# Binding the SseB N-terminal domain with a helical minibinder

A tryptophan sits on a strand of the target, amid a surface rich in leucine, valine and proline, with charged residues on the surrounding loops. This is the binding site on an SseB protein N-terminal domain-containing protein from Kitasatospora, and the sequence shown may be just one domain of it. All structures and binding outcomes here are computed predictions, not assay results.

Target sequence: MPGAELAERLVALHEGQIDSARVVLEFRRSAVLVPTRGGEPLAADLGGVQWLYAFTGEDALMRYAQAGELGPEVPYLTVYGWRLMDVAVPAMGVPAGVAVDVAGPAPFLLPPVRGVVPDAVAVDRG

Starting binder, 63 residues: DEGELFYKAMLGSSSLEQILKFVEFTLKILKKSPDRSEIDKKLIRYWEKVKEELKEKIKKEKQ

The predicted pose of the binder on its target:
Amino acid sequence: MPGAELAERLVALHEGQIDSARVVLEFRRSAVLVPTRGGEPLAADLGGVQWLYAFTGEDALMRYAQAGELGPEVPYLTVYGWRLMDVAVPAMGVPAGVAVDVAGPAPFLLPPVRGVVPDAVAVDRG
Amino acid sequence: DEGELFYKAMLGSSSLEQILKFVEFTLKILKKSPDRSEIDKKLIRYWEKVKEELKEKIKKEKQ
């Protein structure tokens, strides 16, 4: 599994050791956990944008579940980050991004801009 | 745990001021970048625009 180091890249980003392009590349190559409810990926609405949740591992997912009082077993899908960015985000039909490892010490949001999501669904230059 | 709840609140329902704090935190992280890639610049531009829009909304709500 290439990119098993996404969690380490996120910490390095927060510490100022790497840039966000490295995180975007690593995210795309990594398998991430996407929590679901009723078979549907969980999302939040912030600022007119839908944010799909993604987690670097079960510990990160459980930290989010505990903060949100979702119970001890949260169903999830495991998908490559590139499928989220290139397939799931465009399929939302509205401006959408991905929120990674929220409720943890190194969260990062991937907004719908060119270079992060496909150009056709990016909100910049639109 | 208050730090984790803060991040969760920023993605859930939160006040305009709480969202502004999240945006300012995100910009602080991005501006630490050692080489300011083109993606860094696009992300900074995105969040700066969100920041300015939030500041205007907060200002209007105080009128």

The binder presents three helices. On helix 1, Tyr7 meets target Ala103. On helix 2, Ile19 and Phe22 cover target Leu46, while Ile29 rests against target Leu13 and His14. On helix 3, Leu43 and Tyr46 meet target Pro111, and Trp47 lies against the target's tryptophan, Trp51.

Every mutation is in the binder. Each mutant is compared with the parent sequence, meaning the best design so far, and its mutations are carried forward only if it improves on that parent.

## Helix 1 and the target's strands

The first mutant changes Glu2 to Pro and is predicted to leave binding about the same. The glutamate has no stable partner, whereas the proline leans on target Pro105 and Pro107. Proline is usually tolerated at the start of a helix, but its new contacts bring no evident advantage here.

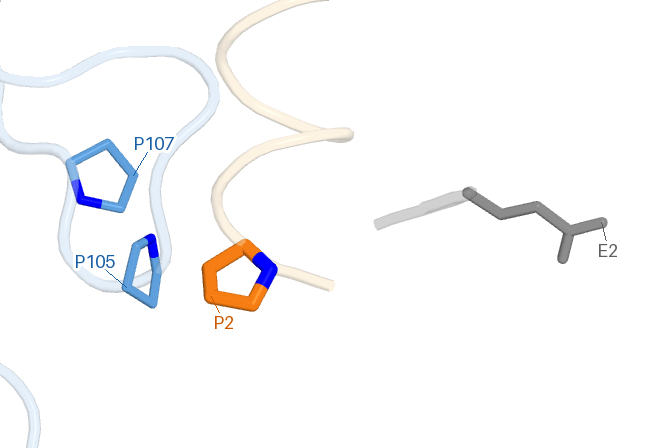
Glu2 to Pro beside target Pro105 and Pro107, with the old binder overlaid on the new pose, the old side chain gray, the new one orange and target residues blue. Here and below, any dashes link polar atoms that lie close in one sampled model; the discussion ignores those that don't recur across predictions.

Met10 to Leu is expected to have little effect on affinity. Methionine only grazes target Leu46, while leucine settles among target Leu46, Tyr53, Val102 and Leu109. Both side chains are hydrophobic and similar in size, which may make them interchangeable on this nonpolar patch.

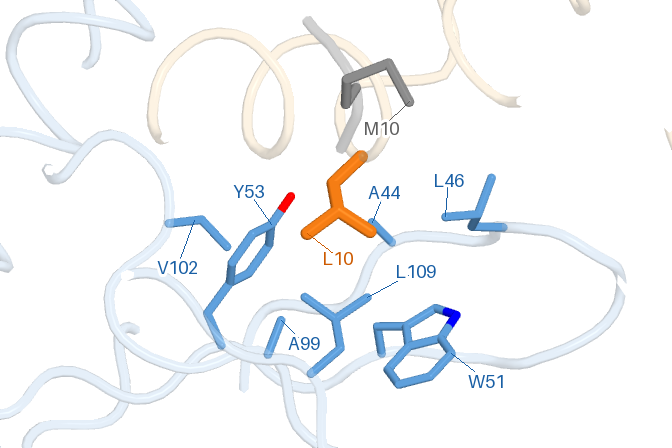
Met10 to Leu, overlaid on the new pose, near target Leu46, Tyr53, Val102 and Leu109.

Combining Met10 to Leu with Ser33 to Asn leaves predicted binding essentially unchanged. Leu10 now reaches target Ala44, Leu46, Trp51, Val102 and Leu109. In the loop after helix 2, Asn33 exchanges serine's contact with target Asp19 for a light brush along Gly16 to Asp19, and binder Pro34 leaves target Gln17 and Ile18.

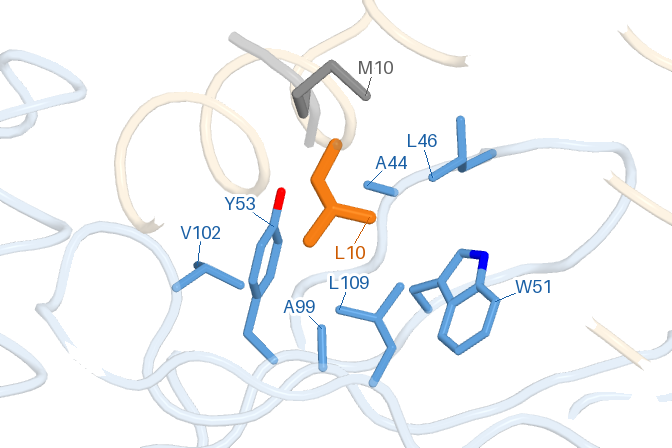
Met10 to Leu, overlaid on the new pose, near target Ala44, Leu46, Trp51 and Leu109.

## Helix 2 and the target's His14 and Leu46

Phe25 to Pro together with Ile29 to Ser is predicted to diminish binding sharply. In the parent, Phe25 skims target His14, and Ile29 covers target Leu13 and His14. The mutant cannot be placed reliably on the target. A mid-helix proline breaks backbone hydrogen bonding, and serine offers little nonpolar surface, so either could be responsible.

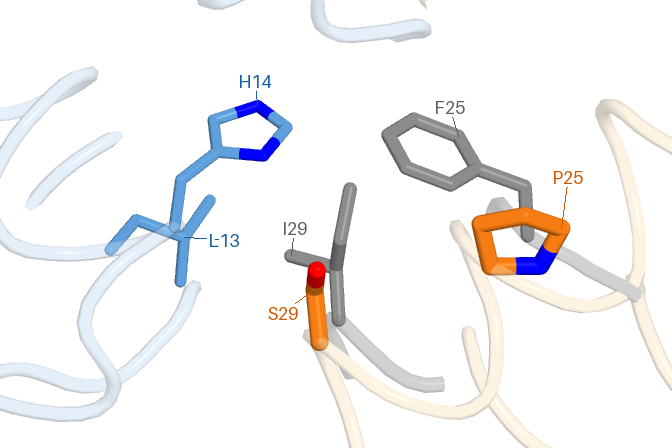
Phe25 to Pro and Ile29 to Ser beside target Leu13 and His14.

With Ile19 to Phe and Lys42 to Glu, affinity is expected to be greatly reduced. Phe19 keeps target Leu46 and adds Gly47. On helix 3, Lys42 hydrogen-bonds to the backbone of target Arg114 despite their like charges. Glu42 forms a salt bridge with that arginine instead, but also approaches the negative target Asp124. Repulsion there, or the bulk of Phe19, may outweigh the salt bridge.

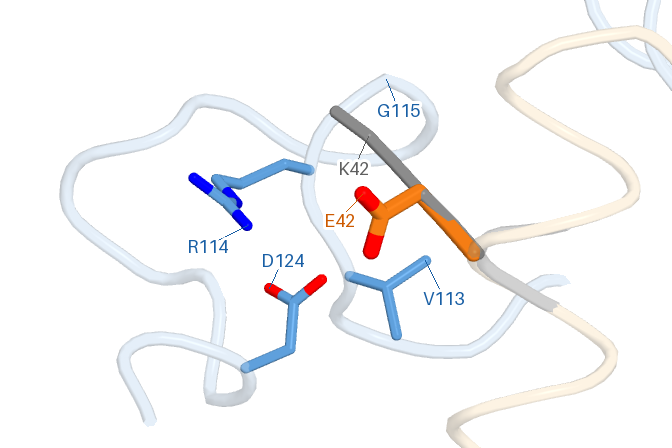
Lys42 to Glu near target Val113, Arg114, Gly115 and Asp124.

## The margin of helix 1

Changing Lys8 to Gln makes no appreciable difference to predicted binding. Neither side chain holds a lasting contact with the target, although binder Phe6 picks up target Phe108. One polar, helix-compatible residue probably serves as well as the other here.

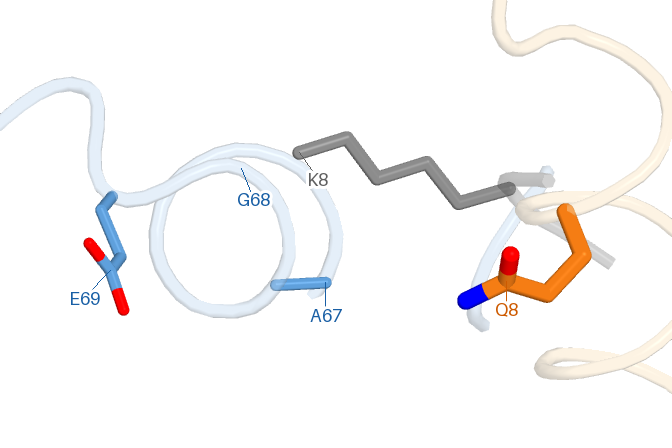
Lys8 to Gln with target Ala67, Gly68 and Glu69.

## The surfaces at target Leu13 and Trp51

Ile29 to Asn, paired with Trp47 to Val, is expected to reduce affinity severely. The parent sets Ile29 against target Leu13 and His14, and Trp47 against target Trp51 and Leu109. No trustworthy bound arrangement emerges for the mutant. Making one hydrophobic contact polar while shrinking another plausibly loosens both helices, though the effects cannot be separated.

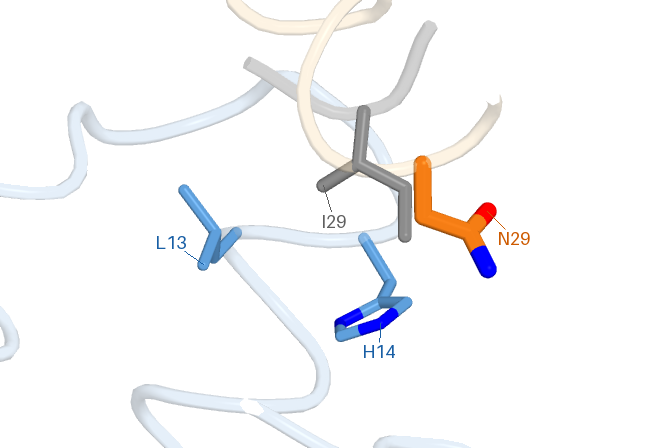
Ile29 to Asn beside target Leu13 and His14.

## Helix 3 and the target loops at Asp19 and Arg114

Lys42 to Ala alone is predicted to preserve binding at about the parent's level. Alanine gives up the hydrogen bond to target Arg114, escapes its positive charge and touches target Val113. These effects may cancel, and the lysine itself appears dispensable.

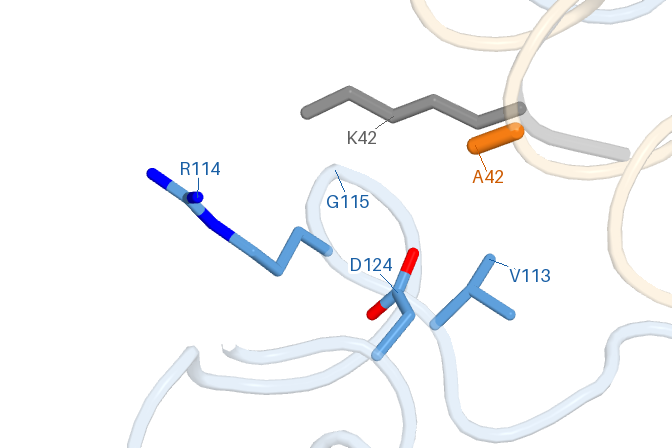
Lys42 to Ala near target Val113, Arg114 and Asp124.

A mutant carrying Pro34 to Lys and Lys42 to Asp has strongly diminished predicted binding. Lys34 loses proline's contacts with target Gln17 and Ile18. Asp42 sits near target Asp124 without a salt bridge to Arg114, and binder Ile39 and Leu43 lose some of their contacts. Repulsion between acids is again a candidate, as is a more flexible binder loop.

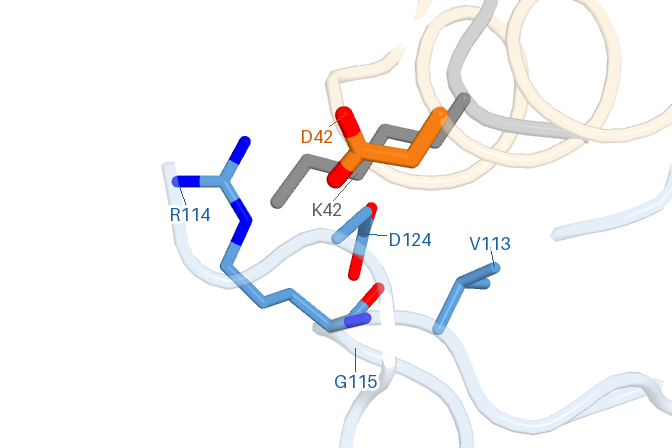
Lys42 to Asp near target Arg114, Gly115 and Asp124.

Ser37 to Tyr, in the loop before helix 3, is expected to reduce affinity by a wide margin. Serine lightly brushes target Asp19, Ser20 and Ala21, whereas tyrosine presses against Asp19 and Ala21. Binder Pro34 disengages, and binder Ile39 trades target Ser20 for Gly115 and Val116. Similar shifts are harmless with Lys42 to Ala, so the contacts do not readily explain this loss.

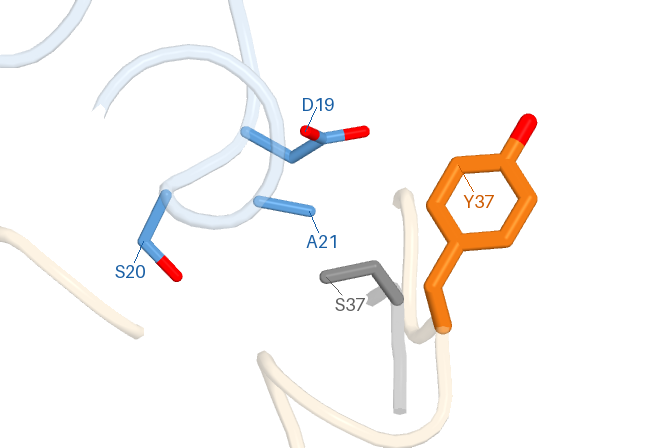
Ser37 to Tyr beside target Asp19, Ser20 and Ala21.

Together, Phe25 to Tyr and Lys42 to Tyr are predicted to diminish binding greatly. The original residues lie by target His14 and Arg114, respectively, and the mutant's placement is too uncertain to assign new contacts. The added hydroxyl at 25 or the ring at 42 may fit poorly.

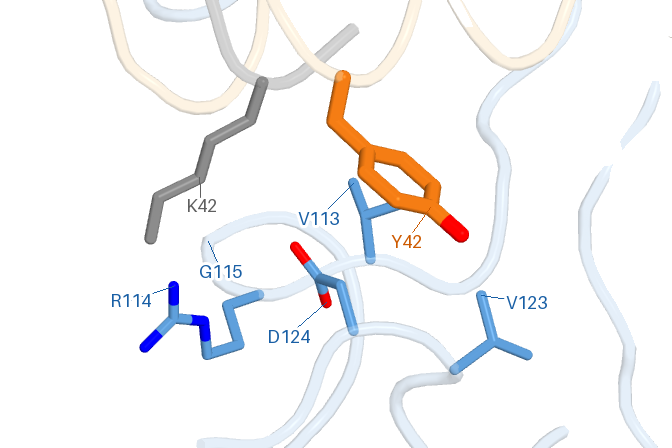
Lys42 to Tyr near target Val113, Arg114, Val123 and Asp124.

Expected affinity holds roughly steady with Ile29 to Val and Ile39 to Leu. Valine retains target Leu13 and His14, suggesting that a smaller hydrophobic residue suffices. Leu39 keeps target Ser20, Ala21 and Val24 and adds Gly115 and Val116. That gain may be offset as binder Leu43 leaves target Phe108 and binder Tyr46 leaves target Val123.

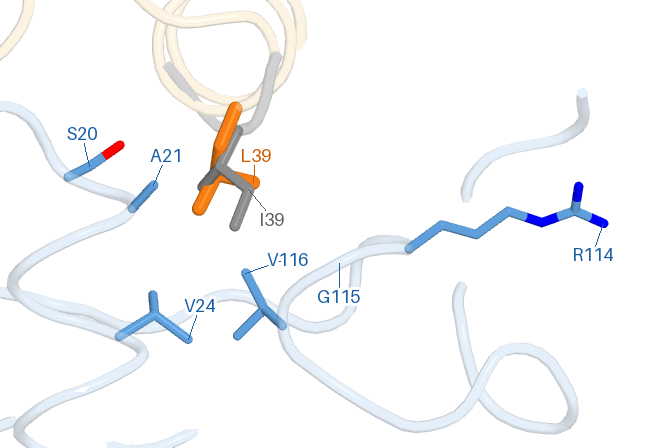
Ile39 to Leu among target Ser20, Ala21, Val24, Gly115 and Val116.

Ser33 to Asn with Leu43 to Met is predicted to boost binding, and this mutant becomes the parent sequence. Met43 keeps leucine's contacts with target Phe108 and Pro111 and also reaches Ser20, which binder Ile39 releases. Binder Lys42 gains target Val113, and binder Tyr46 gains target Trp51. Asn33 again only skims the target loop as binder Pro34 withdraws.

Flexible, unbranched methionine may let helix 3 seat better. Asn33 brings no gain alongside Leu10, which points toward Met43, but no mutant tests that methionine alone.

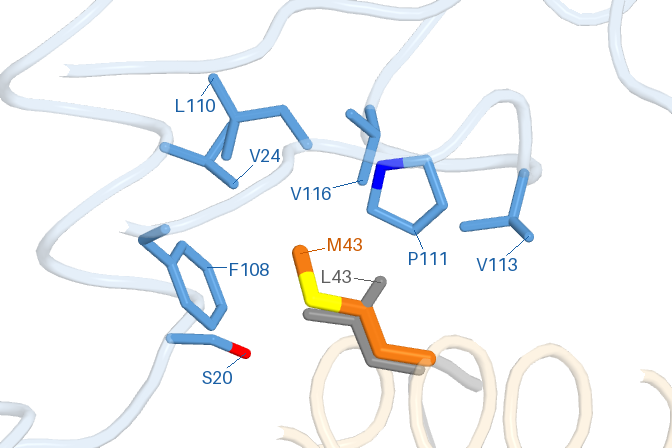
Leu43 to Met among target Ser20, Phe108, Pro111 and Val113.

## Around the target's Val102 to Pro111 segment

On this parent, Glu2 to Pro and Tyr7 to Val are expected to leave affinity much as it is. Glu2 now touches target Pro107, and proline adds Pro105. Tyr7 lies against target Tyr64, Ala67, Gly68 and Ala103 and hydrogen-bonds to the Ala67 backbone. Valine reaches only target Ala67, Val102 and Ala103, so the ring and its hydrogen bond seem replaceable, at least alongside Pro2.

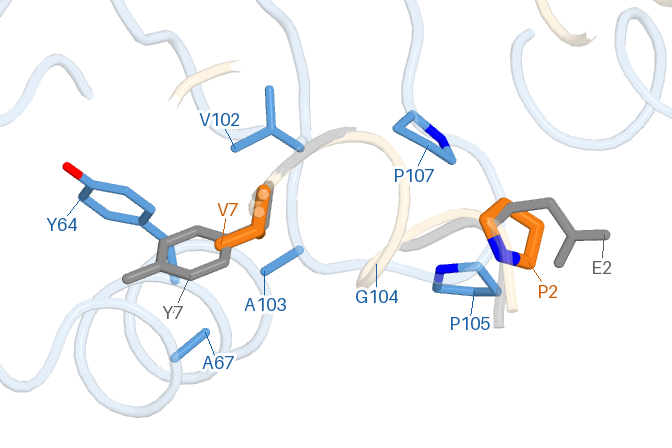
Tyr7 to Val and Glu2 to Pro near target Tyr64, Ala67, Ala103, Pro105 and Pro107.

Predicted binding is diminished by the pairing of Thr26 to Asp and Met43 to Phe. Phe43 retains methionine's partners and adds target Leu110, Val113 and Val116. On helix 2, Thr26 has no persistent contact, while Asp26 comes just within reach of target Phe108. A charge beside that nonpolar ring may be costly, or the rigid Phe43 may crowd its site.

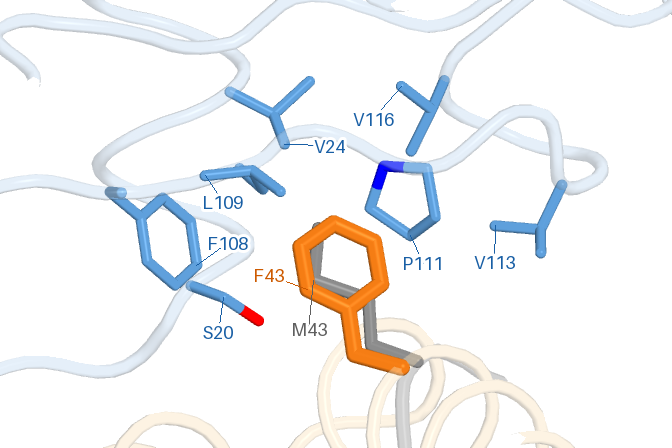
Met43 to Phe among target Ser20, Phe108, Pro111, Val113 and Val116.

Glu2 to Phe plus Phe6 to Trp is expected to reduce affinity. Phe2 makes only glancing contact with target Pro107. Trp6 keeps target Val102 and Leu109 but exchanges Pro107 for Leu46, which binder Phe22 loses. The larger ring may displace its neighbour, although Phe2 could also contribute.

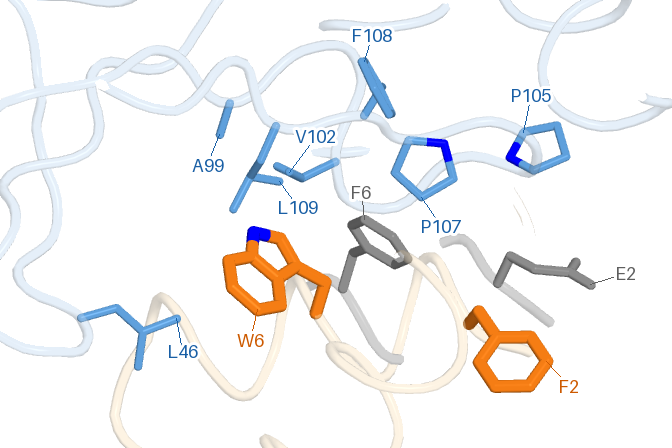
Phe6 to Trp and Glu2 to Phe near target Leu46, Val102, Pro107 and Leu109.

## The flank of helix 3 and the tip of helix 1

Lys42 to Ala with Arg45 to Lys produces no clear change in predicted binding. Alanine keeps target Val113 and lets go of Arg114, while neither residue at 45 engages the target steadily. Once more, a long side chain at 42 seems unnecessary.

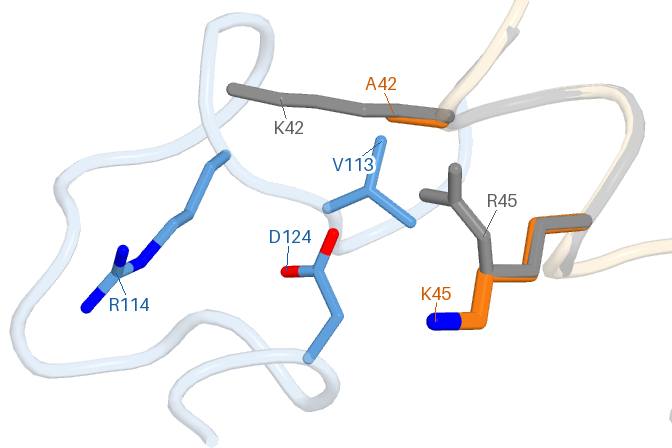
Lys42 to Ala and Arg45 to Lys with target Val113, Arg114 and Asp124.

Glu2 to Pro combined with Lys49 to Gly is expected to enhance affinity, and both mutations enter the parent sequence. Proline touches target Pro107 just as glutamate does, and position 49 has no regular target partner before or after. The contacts leave the gain unexplained. Since earlier Pro2 mutants are neutral, Gly49 or the combination may act through the binder's own conformation.

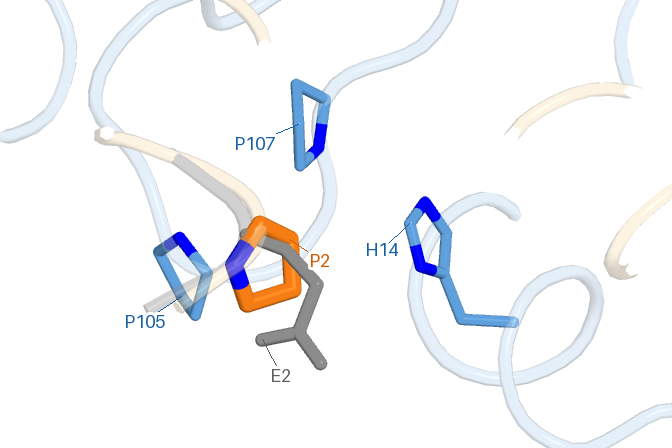
Glu2 to Pro with target His14, Pro105 and Pro107.

## Helix 2 at target Leu46 and Leu109

Phe22 to Met is predicted to boost binding and is carried forward. Methionine meets the same target residues as the ring, Leu46 and Leu109, and binder Phe25 now rests against target His14. As the only mutation, it earns the credit. A slimmer, more adaptable side chain may allow helix 2 to settle more closely.

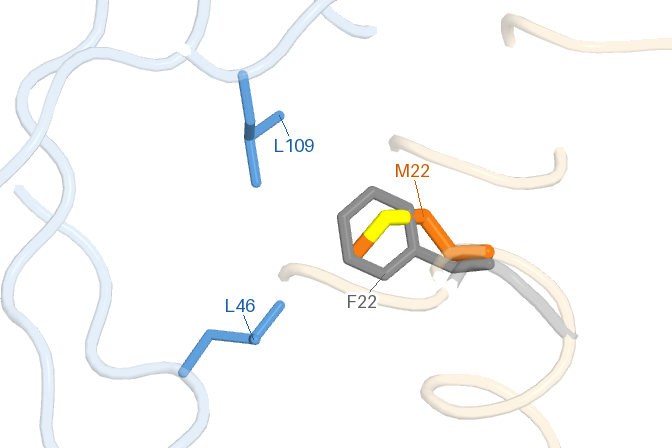
Phe22 to Met beside target Leu46 and Leu109.

## The whole interface

The best design overall carries Glu2 to Pro, Phe22 to Met, Ser33 to Asn, Leu43 to Met and Lys49 to Gly. Together they are expected to enhance affinity greatly over the starting binder, and the interface is modelled with confidence.

Final binder: DPGELFYKAMLGSSSLEQILKMVEFTLKILKKNPDRSEIDKKMIRYWEGVKEELKEKIKKEKQ

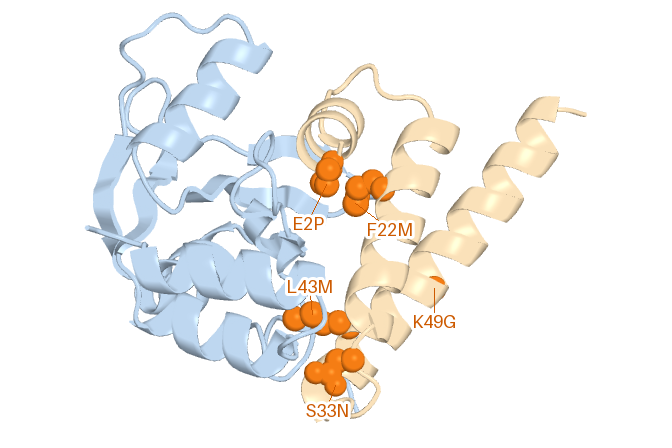
The final complex, with the target pale blue, the binder pale orange and side chains that differ from the start as orange spheres.

The predictions favor a hydrophobic face with flexible side chains at key points: methionine at binder position 22 against target Leu46 and Leu109, and methionine at 43, introduced with Asn33, against target Phe108 and Pro111. They also support isoleucine or valine at 29 for target Leu13 and His14, and keeping Trp47 against target Trp51, though this evidence comes from paired mutations.

Binder Phe6, Ile19, Phe25, Leu30 and Tyr46 extend the nonpolar face. Binder Lys32 and Asp40 hydrogen-bond to target His14 and Ser20, respectively, but their importance is untested. There is latitude for valine at 7, leucine at 10 or 39, and alanine at 42, while Pro2 and Gly49 are favored as a pair.

The predictions disfavor tyrosine at 37. With less certainty about the individual culprit, they also argue against proline within helix 2, polar residues at 29, acids at 26 or 42, and larger aromatic side chains at 2, 6, 19, 25, 42 or 43. Extra contacts alone are a poor guide on this target, where the favored designs keep their hydrophobic contacts without adding bulk.